Fitting a nanobody to the helical face of a Fido domain

A phenylalanine, just one step from the start of the target chain, marks one edge of this binding site. The target is a Fido domain-containing protein from a Candidatus Woesearchaeota archaeon, and the site is a largely helical surface where hydrophobic side chains lie among charged ones. The binder is a 112-residue nanobody. Nothing here is measured in a laboratory: every structure and every outcome is a computed prediction.

Target sequence: MFIEKDVINLNKLFSNGIIRNKGSLSFALSSIKNKGSLEQLSYLARAVITDHVFEDGNKRTAAVLIIAYFTEFEIGFDKERITKAVLDIAAKNITNIAKIRRMIKNVIR

Starting nanobody: EVQLVESGGGLVQAGGSLRLSCVASGIDAEKYLLAWYRQPPGNERDWVATIFRRMIMEADSVKGRFTVSRDNAKNTLYLQMNSLEPEDTATYYCWDANNKIWGQGTLVTVSS

In silico complex, binder last:
């Protein structure tokens, strides 16, 4: 299960870990009841990609967050599909959780 | 107090191998995001590899040659470096993202 510090530390690989939108991140981490679920991951992905939680490095942070999630739960995935999903969510400004969840599921092998 | 201590650097011939160690104190290396960086002479620090929980990632320049691992019983991060090239010459640093702490570094010199 991820906590706020985990997400911040992943961003520090690419940027400075500075949060610009705490509300979306806090909601995804604290208010989604099914911890560690694909639903929670979808809210985290929306927060980072669409709601721009971080000052910089949001897309890269989201990609690595999804990788870390699937790796932790031993779920096989395609890295190129993760990159495409993150880029598509960002480019199309997707906010619908069910659509984000479907896009994330499509990276599973 | 958080402390990272690197060791295992030295002079090695091209094609050779070295194993670097980073002993962590005051943190739980199993739970924290830890990374290896390197600073070639006269250059900026470059990311080499990261370990976070079960996730392991390596820079493209070292993929297939370097392997990062962790020994939780010893609270130690390792970097196994194989097929070393002169371009791998650098000071290698262990980094803890959580506390923003660097180790002192260990020098690796790869001779041709």
């Amino acid at each position: 299960m991820f906590i706020e510090k985990d997400v911040i530390n992943l961003n520090k690989l690419f940027s400075n870990g500075i949060i610009r939108n705490k509300g979306s991140l806090s909601f995804a981490l604290s208010s989604i009841k099914n911890k560690g679920s694909l639903e929670q991951l979808s809210y985290l992905a929306r927060a980072v990609i669409t709601d721009h939680v971080f000052e910089d490095g949001n897309k890269r942070t989201a990609a690595v967050l999804i990788i870390a999630y699937f790796t932790e739960f031993e779920i096989g995935f395609d890295k190129e599909r993760i990159t495409k999903a993150v880029l598509d969510i960002a480019a199309k400004n997707i906010t619908n959780i069910a659509k984000i969840r479907r896009m994330i599921k499509n990276v599973i092998r | 107090e958080v402390q990272l201590v690197e060791s295992g650097g030295g002079l090695v011939q091209a094609g050779g191998s070295l194993r670097l160690s980073c002993v962590a104190s005051g943190i739980d290396a199993e739970k924290y995001l830890l990374a290896w960086y390197r600073q070639p002479p006269g250059n900026e620090r470059d990311w080499v590899a990261t370990i976070f929980r079960r996730m392991i990632m390596e820079a493209d320049s070292v993929k297939g040659r370097f392997t990062v691992s962790r020994d939780n019983a010893k609270n130690t991060l390792y970097l196994q470096m194989n097929s070393l090239e002169p371009e791998d010459t650098a000071t290698y640093y262990c980094w803890d993202a959580n506390n923003k702490i660097w180790g002192q570094g260990t020098l690796v010199t790869v001779s041709s």

Residues are numbered sequentially along each chain, with no antibody numbering scheme. Each round makes its substitutions in the template, meaning the best design so far, and is judged against it.

1. Binder Phe52, in CDR2, rests against target Phe2, Asp6, Leu10 and Ala68, while binder Asn98, in CDR3, touches target Lys5 and hydrogen-bonds to Asn9. Would F52L/N98Q make the nanobody worse at binding or better? Far worse, by prediction, and the template stays. The model cannot place the variant reliably, so there are no new contacts to read. Leucine may cover too little of the patch, or the longer glutamine may overshoot Asn9.

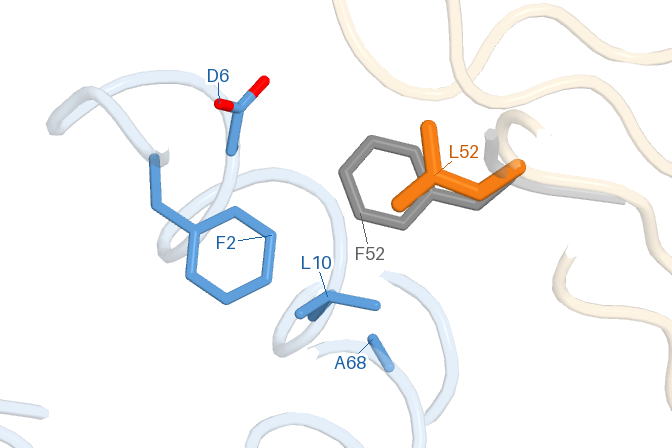
F52L is laid onto the earlier pose near target Phe2, Asp6, Leu10 and Ala68, with the old side chain gray, the new one orange and target residues blue. Only one of the repeated predictions is pictured each time, with dashes for its possible hydrogen bonds; the text counts only contacts that most of the models share.

2. Binder Leu33, in CDR1, lies against target Asn9, Leu10 and Leu13, and shares Leu10 with binder Phe52. What does L33F/F52L do to binding strength? Predicted strength falls sharply, and no dependable binding mode emerges. The pair moves an aromatic ring from one position to the other, and the result suggests that bulk is not interchangeable between them.

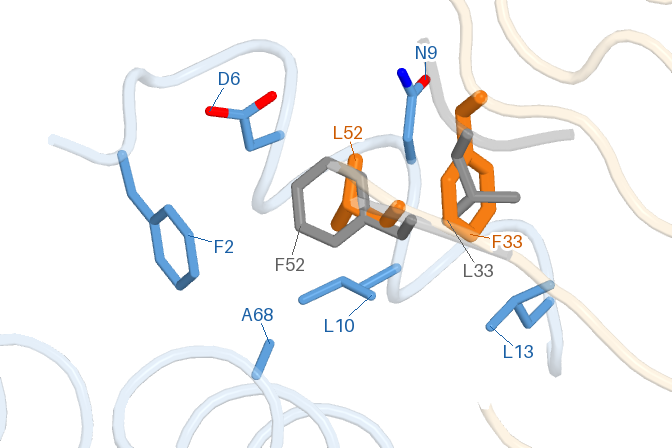
L33F/F52L is shown with target Phe2, Asp6, Asn9, Leu10, Leu13 and Ala68.

3. Binder Thr50, in CDR2, touches target Leu13, as does binder Leu33 along with its contacts to Asn9 and Leu10. Can you tell whether L33F/T50L improves or worsens binding? It is predicted to worsen it greatly, leaving the nanobody's position uncertain. Both side chains grow beside the same target leucine, so crowding is a plausible cause.

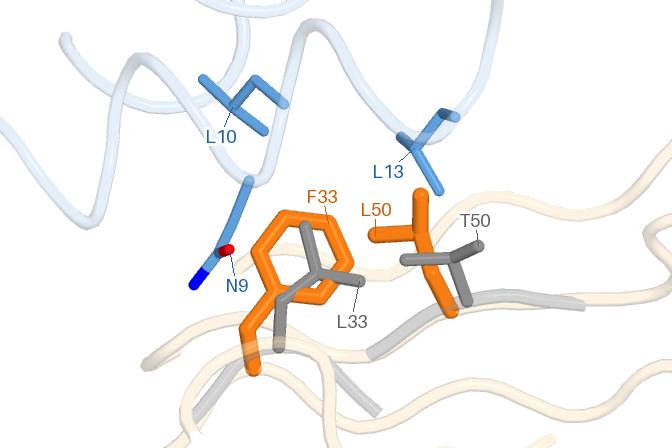
L33F/T50L is shown with target Asn9, Leu10 and Leu13.

4. Binder Arg54, in CDR2, leans on target Glu72 and forms a salt bridge with Glu74, while binder Asn98 meets target Lys5 and Asn9. Would you keep R54Y/N98Q or drop it? Drop it, since modelled binding suffers badly and no trustworthy complex forms. Tyrosine removes a positive charge facing acidic residues, which is probably costly, though N98Q could also be responsible.

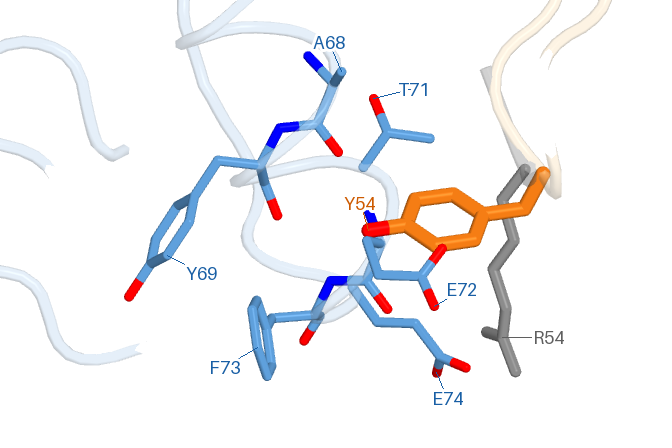
R54Y is laid onto the earlier pose near target Thr71, Glu72 and Glu74.

5. Binder Met55, in CDR2, covers target Val64, Ile67 and Ala68, and binder Trp95 and Lys100, in CDR3, both lie against target Lys12. Would M55L/W95Y/K100S make binding worse or better? Better, according to the prediction, and this variant becomes the template. Leu55 keeps Ile67 and Ala68, Tyr95 only grazes Lys12, and Ser100 hydrogen-bonds to that lysine. Elsewhere, binder Tyr37 gains a hydrogen bond to the backbone of target Leu13, while binder Phe52 loses Leu10 and Ala68. Replacing a like charge beside Lys12 with a hydrogen-bond partner is an appealing explanation, but the three substitutions share the credit.

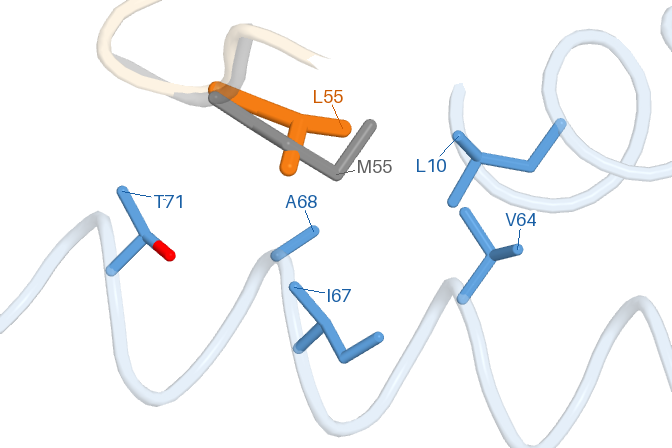
M55L is shown with target Val64, Ile67 and Ala68.

6. Binder Arg53, in CDR2, hydrogen-bonds to the backbone of target Met1, touches Phe2, and forms salt bridges with Asp6 and Glu72. Binder Ala97, in CDR3, sits on target Asn9 and bonds through its backbone to Lys12, the partner of binder Ser100. How does R53N/A97L/S100D affect binding strength? Computed strength drops steeply, with no settled placement. Aspartate might seem a natural match for Lys12, but any benefit could be swamped by losing the arginine's charge and reach or by enlarging the alanine.

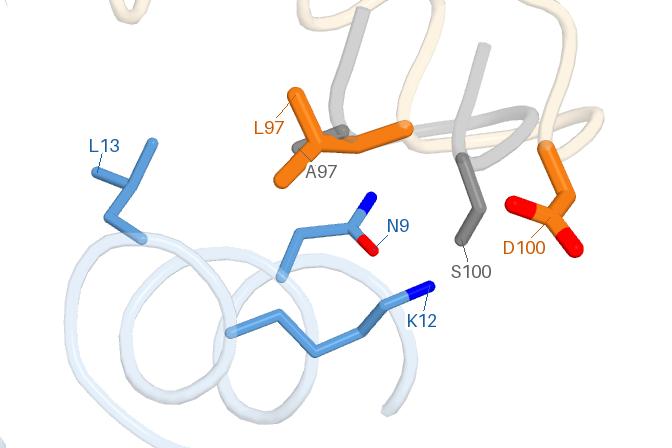
A97L and S100D are shown with target Asn9, Lys12 and Leu13.

7. Binder Phe52 now touches only target Phe2 and Asp6, and binder Arg54 still meets target Glu72 and Glu74. Does F52W/R54K improve or worsen binding? It is predicted to improve it, and the variant is the new template. Trp52 spans Phe2, Asp6, Leu10 and Ala68, and Lys54 preserves the contact with Glu72 and the salt bridge to Glu74. Binder Arg53 gives up its links to Met1, Phe2 and Glu72. The broader ring probably fills the hollow between the helices more fully, although its effect is not separated from the lysine's.

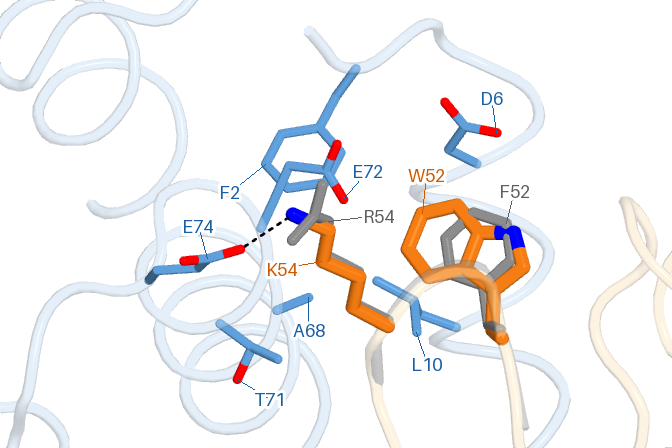
F52W/R54K is shown with target Phe2, Asp6, Leu10, Ala68, Glu72 and Glu74.

8. Binder Leu55 rests on target Ile67 and Ala68, binder Ala97 meets target Asn9 and Lys12, and binder Ser100 hydrogen-bonds to Lys12. Is L55Q/A97M/S100G a variant to keep or to drop? Drop it, because expected binding is much weaker. With no reliable structure, the reasons are guesses: glutamine brings a polar group to a hydrophobic patch, methionine needs more room than alanine, and glycine has no hydroxyl to offer Lys12.

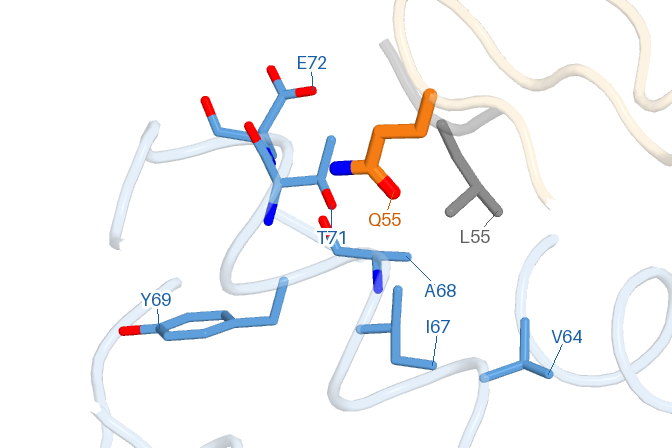
L55Q is laid onto the earlier pose near target Val64, Ile67 and Ala68.

9. Binder Leu55 again starts on target Ile67 and Ala68, while binder Tyr95 brushes target Lys12 and Ser100 bonds to it. Would L55F/Y95G/S100D leave the nanobody worse or better at binding? Much worse in the model, which finds no convincing arrangement. Tyr95 contributes little direct contact, but glycine there could loosen the base of CDR3. The other substitutions may matter as much.

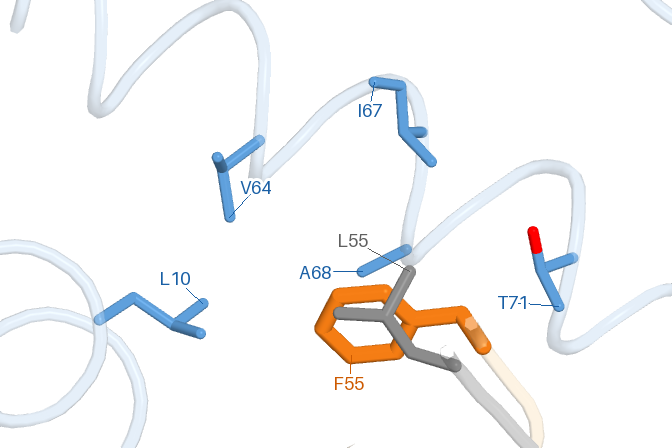
L55F is shown with target Leu10, Val64, Ile67, Ala68 and Thr71.

10. Binder Leu33 touches target Asn9, Leu10 and Leu13. In CDR2, binder Ile56 has no lasting contact with the target, and Met57 lies on target Val64 and Ile67. What is the impact of L33V/I56E/M57L on binding strength? Predicted strength increases, and all three substitutions pass into the template. Val33 keeps the same partners, Glu56 stays out of contact, and Leu57 touches Ile67 and Lys79. Binder Asn98 also gains close contact with target Asn9. The smaller valine may let the surfaces settle together, but the contacts do not single out a cause.

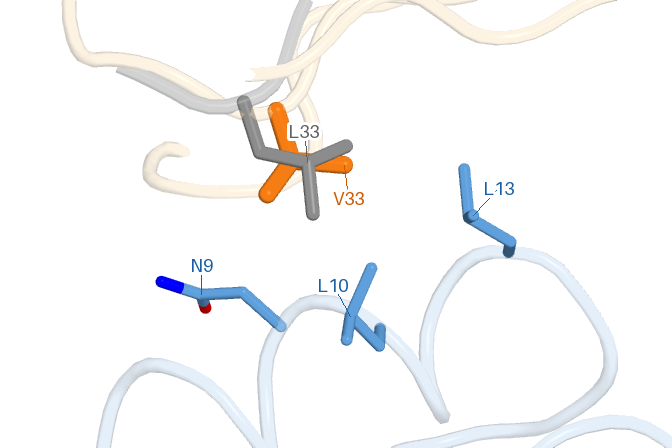
L33V is shown with target Asn9, Leu10 and Leu13.

11. Binder Leu55 covers target Ile67 and Ala68, binder Tyr95 skims target Lys12, and binder Asn98 rests on target Asn9. Can you tell whether L55Q/Y95F/N98R helps or hurts binding? It hurts greatly, by prediction, and the docking becomes unreliable. Glutamine again puts a polar group on hydrophobic surface, and arginine brings positive charge near target Lys5 and Lys12. Either could contribute.

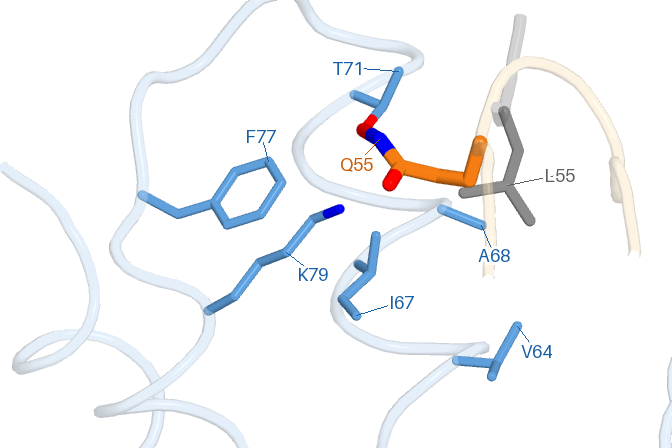
L55Q is shown with target Val64, Ile67, Ala68 and Thr71.

12. In this template, binder Arg53 bonds to the backbone of target Met1 once more and pairs with Asp6. Binder Ala97 and Asn98 lie on target Asn9, with the Ala97 backbone bonded to Lys12. Would you keep R53Y/A97Y/N98Q? Drop it, as computed binding is far poorer and no clear binding mode remains. Likely strains are the lost salt bridge and a large ring where only a methyl group sat against the helix.

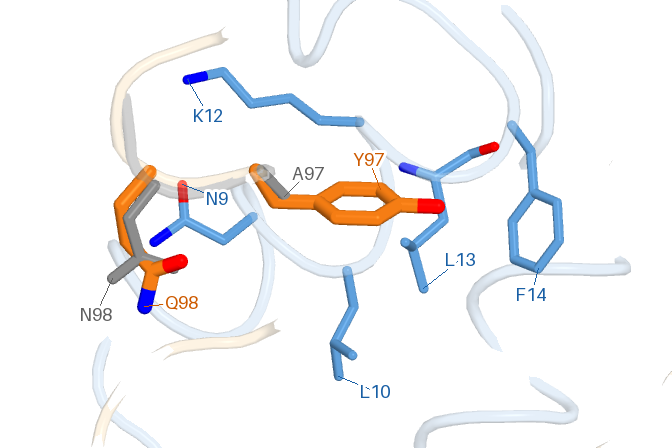
A97Y and N98Q are laid onto the earlier pose near target Asn9, Lys12 and Leu13.

13. Binder Leu55 touches target Ile67 and Ala68, and binder Tyr95 makes only glancing contact with target Lys12. Would L55F/Y95F make binding worse or better? Worse, in the prediction, though less severely than in the earlier losses. Phe55 adds Val64 to its partners and Phe95 still just grazes Lys12, but binder Lys54 loses a hydrogen bond that it makes in the template to the backbone of target Glu72. The larger ring may nudge CDR2 out of place, though the missing hydroxyl at 95 could also count. Touching more of the target need not mean fitting it better.

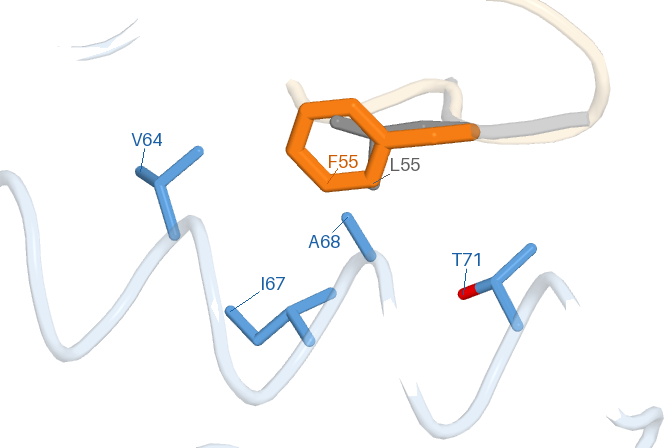
L55F is shown with target Val64, Ile67, Ala68 and Thr71.

14. Binder Asn98 lies against target Asn9, and binder Ser100 hydrogen-bonds to target Lys12. What happens to binding strength with N98D/S100K? It is predicted to decrease greatly. Asp98 keeps the contact with Asn9 and adds a hydrogen bond, while Lys100 merely lies against Lys12. The hydrogen bonds from the binder Ala97 backbone to Lys12 and from binder Lys54 to the Glu72 backbone disappear. Repulsion between the lysines would fit with round 5, but neither round tests position 100 alone.

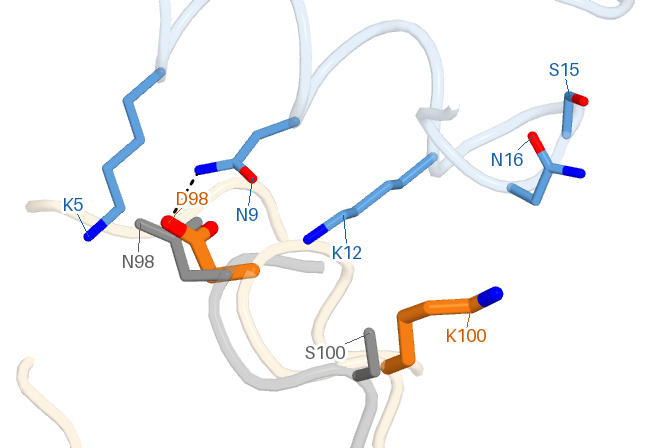
N98D/S100K is shown with target Lys5, Asn9 and Lys12.

15. Binder Thr50 touches target Leu13, binder Arg53 holds target Met1 and Asp6, and binder Ser100 bonds to target Lys12. Does T50S/R53F/S100D improve or worsen binding? The model has it worsening sharply, with no credible placement. Phenylalanine cannot replace the arginine's polar bonds, and serine offers Leu13 less surface. Asp100 again appears alongside other changes, so its own effect stays unknown.

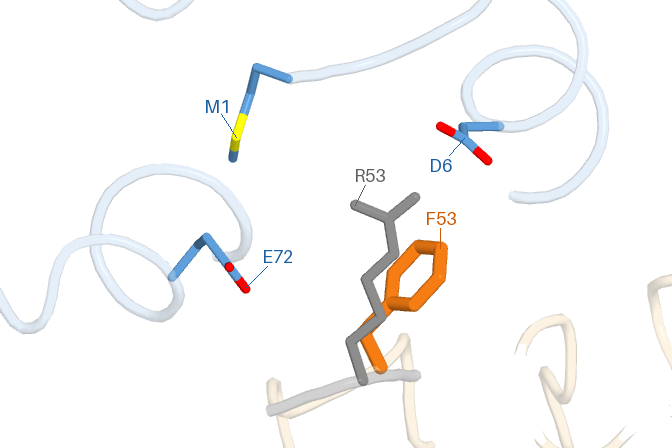
R53F is laid onto the earlier pose near target Met1, Asp6 and Glu72.

16. Binder Thr50 meets target Leu13, binder Leu55 meets target Ile67 and Ala68, and binder Leu57 meets Ile67 and Lys79. Should T50F/L55F/L57F be kept or dropped? Dropped, for predicted binding suffers heavily. Phe50 reaches Leu10, Leu13 and Val64, Phe55 shifts to Ala68, Thr71 and Glu72, and Phe57 retains only Ile67. Binder Lys54 loses both its bond to the Glu72 backbone and its salt bridge to Glu74. The added bulk seems to push CDR2 away from its polar partners.

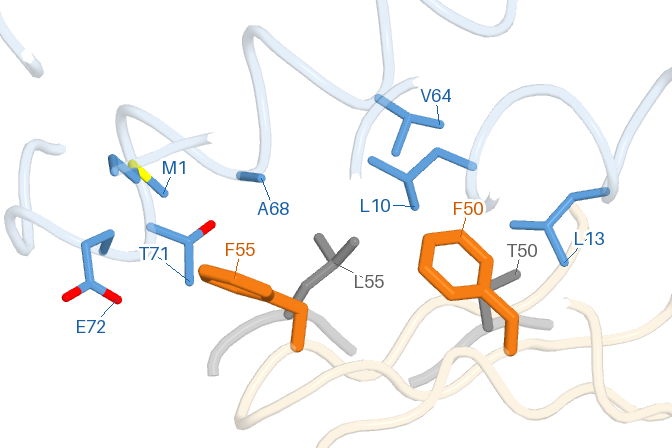
T50F and L55F are shown with target Leu10, Leu13, Val64, Ala68, Thr71 and Glu72.

17. Binder Tyr95 lightly brushes target Lys12, and binder Asn98 sits on target Asn9. Would Y95L/N98M make the nanobody a worse binder or a better one? Far worse, as modelled, so the template stands. Leu95 has no consistent target contact, while Met98 touches Asn9 and bonds through its backbone to Lys12. Binder Ala97 loses its own backbone bond to Lys12, and binder Val33 loses Asn9 and Leu10. This suggests that CDR3 shifts and disturbs the fit of CDR1.

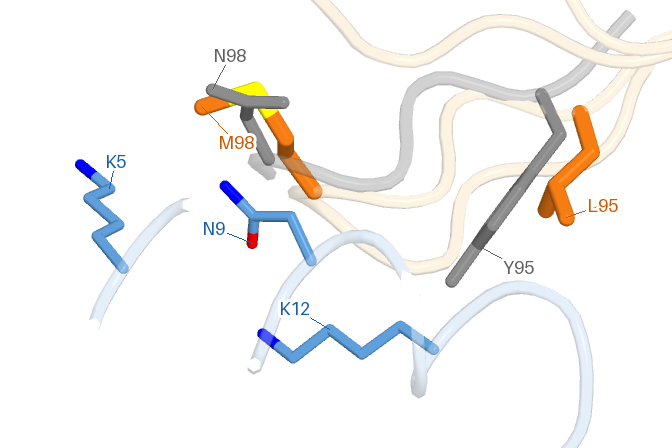
Y95L/N98M is shown with target Lys5, Asn9 and Lys12.

The best design overall is the template from round 10, which carries L33V/F52W/R54K/M55L/I56E/M57L/W95Y/K100S. It is predicted to bind far better than the starting nanobody, and the model is confident of its interface.

Final nanobody: EVQLVESGGGLVQAGGSLRLSCVASGIDAEKYVLAWYRQPPGNERDWVATIWRKLELEADSVKGRFTVSRDNAKNTLYLQMNSLEPEDTATYYCYDANNSIWGQGTLVTVSS

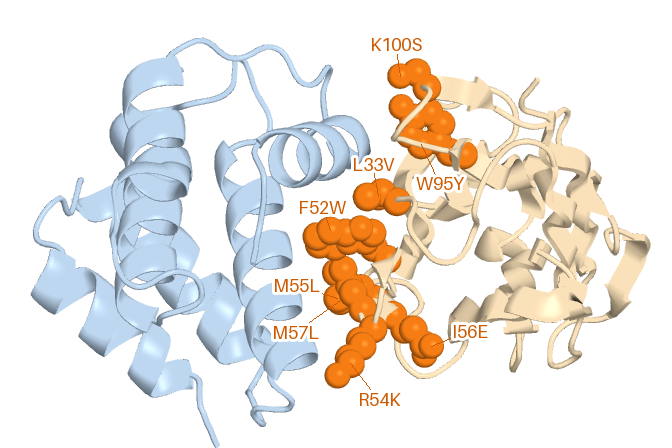
The whole final complex is shown with the target pale blue, the binder pale orange and the side chains that differ from the start as orange spheres.

The predictions favor a hydrophobic center with carefully matched sizes. A broad aromatic at binder position 52 covers target Phe2, Asp6, Leu10 and Ala68. Compact side chains at 33 and 50 meet target Leu13, and leucines at 55 and 57 meet Ile67. From the framework, binder Trp47 rests on target Phe14 and Tyr37 bonds to the Leu13 backbone.

Around that center, they favor complementary polar groups: binder Arg53 for target Asp6 and the Met1 backbone, a positive side chain at 54 for Glu72 and Glu74, and binder Asp60 and the Glu58 backbone for target Lys79. In CDR3, the preferred set is Ala97, Asn98 and Ser100 against target Asn9 and Lys12, with Tyr95 retained despite its slight contact.

The predictions disfavor variants that remove the positive charge at 53 or 54, put leucine at 52, place phenylalanine at 33, 50 or 55, make 55 polar, enlarge 97, replace Asn98 or exchange Ser100 for a charged residue. Because every round combines substitutions, these cautions describe patterns across variants, and none is established for a single position alone.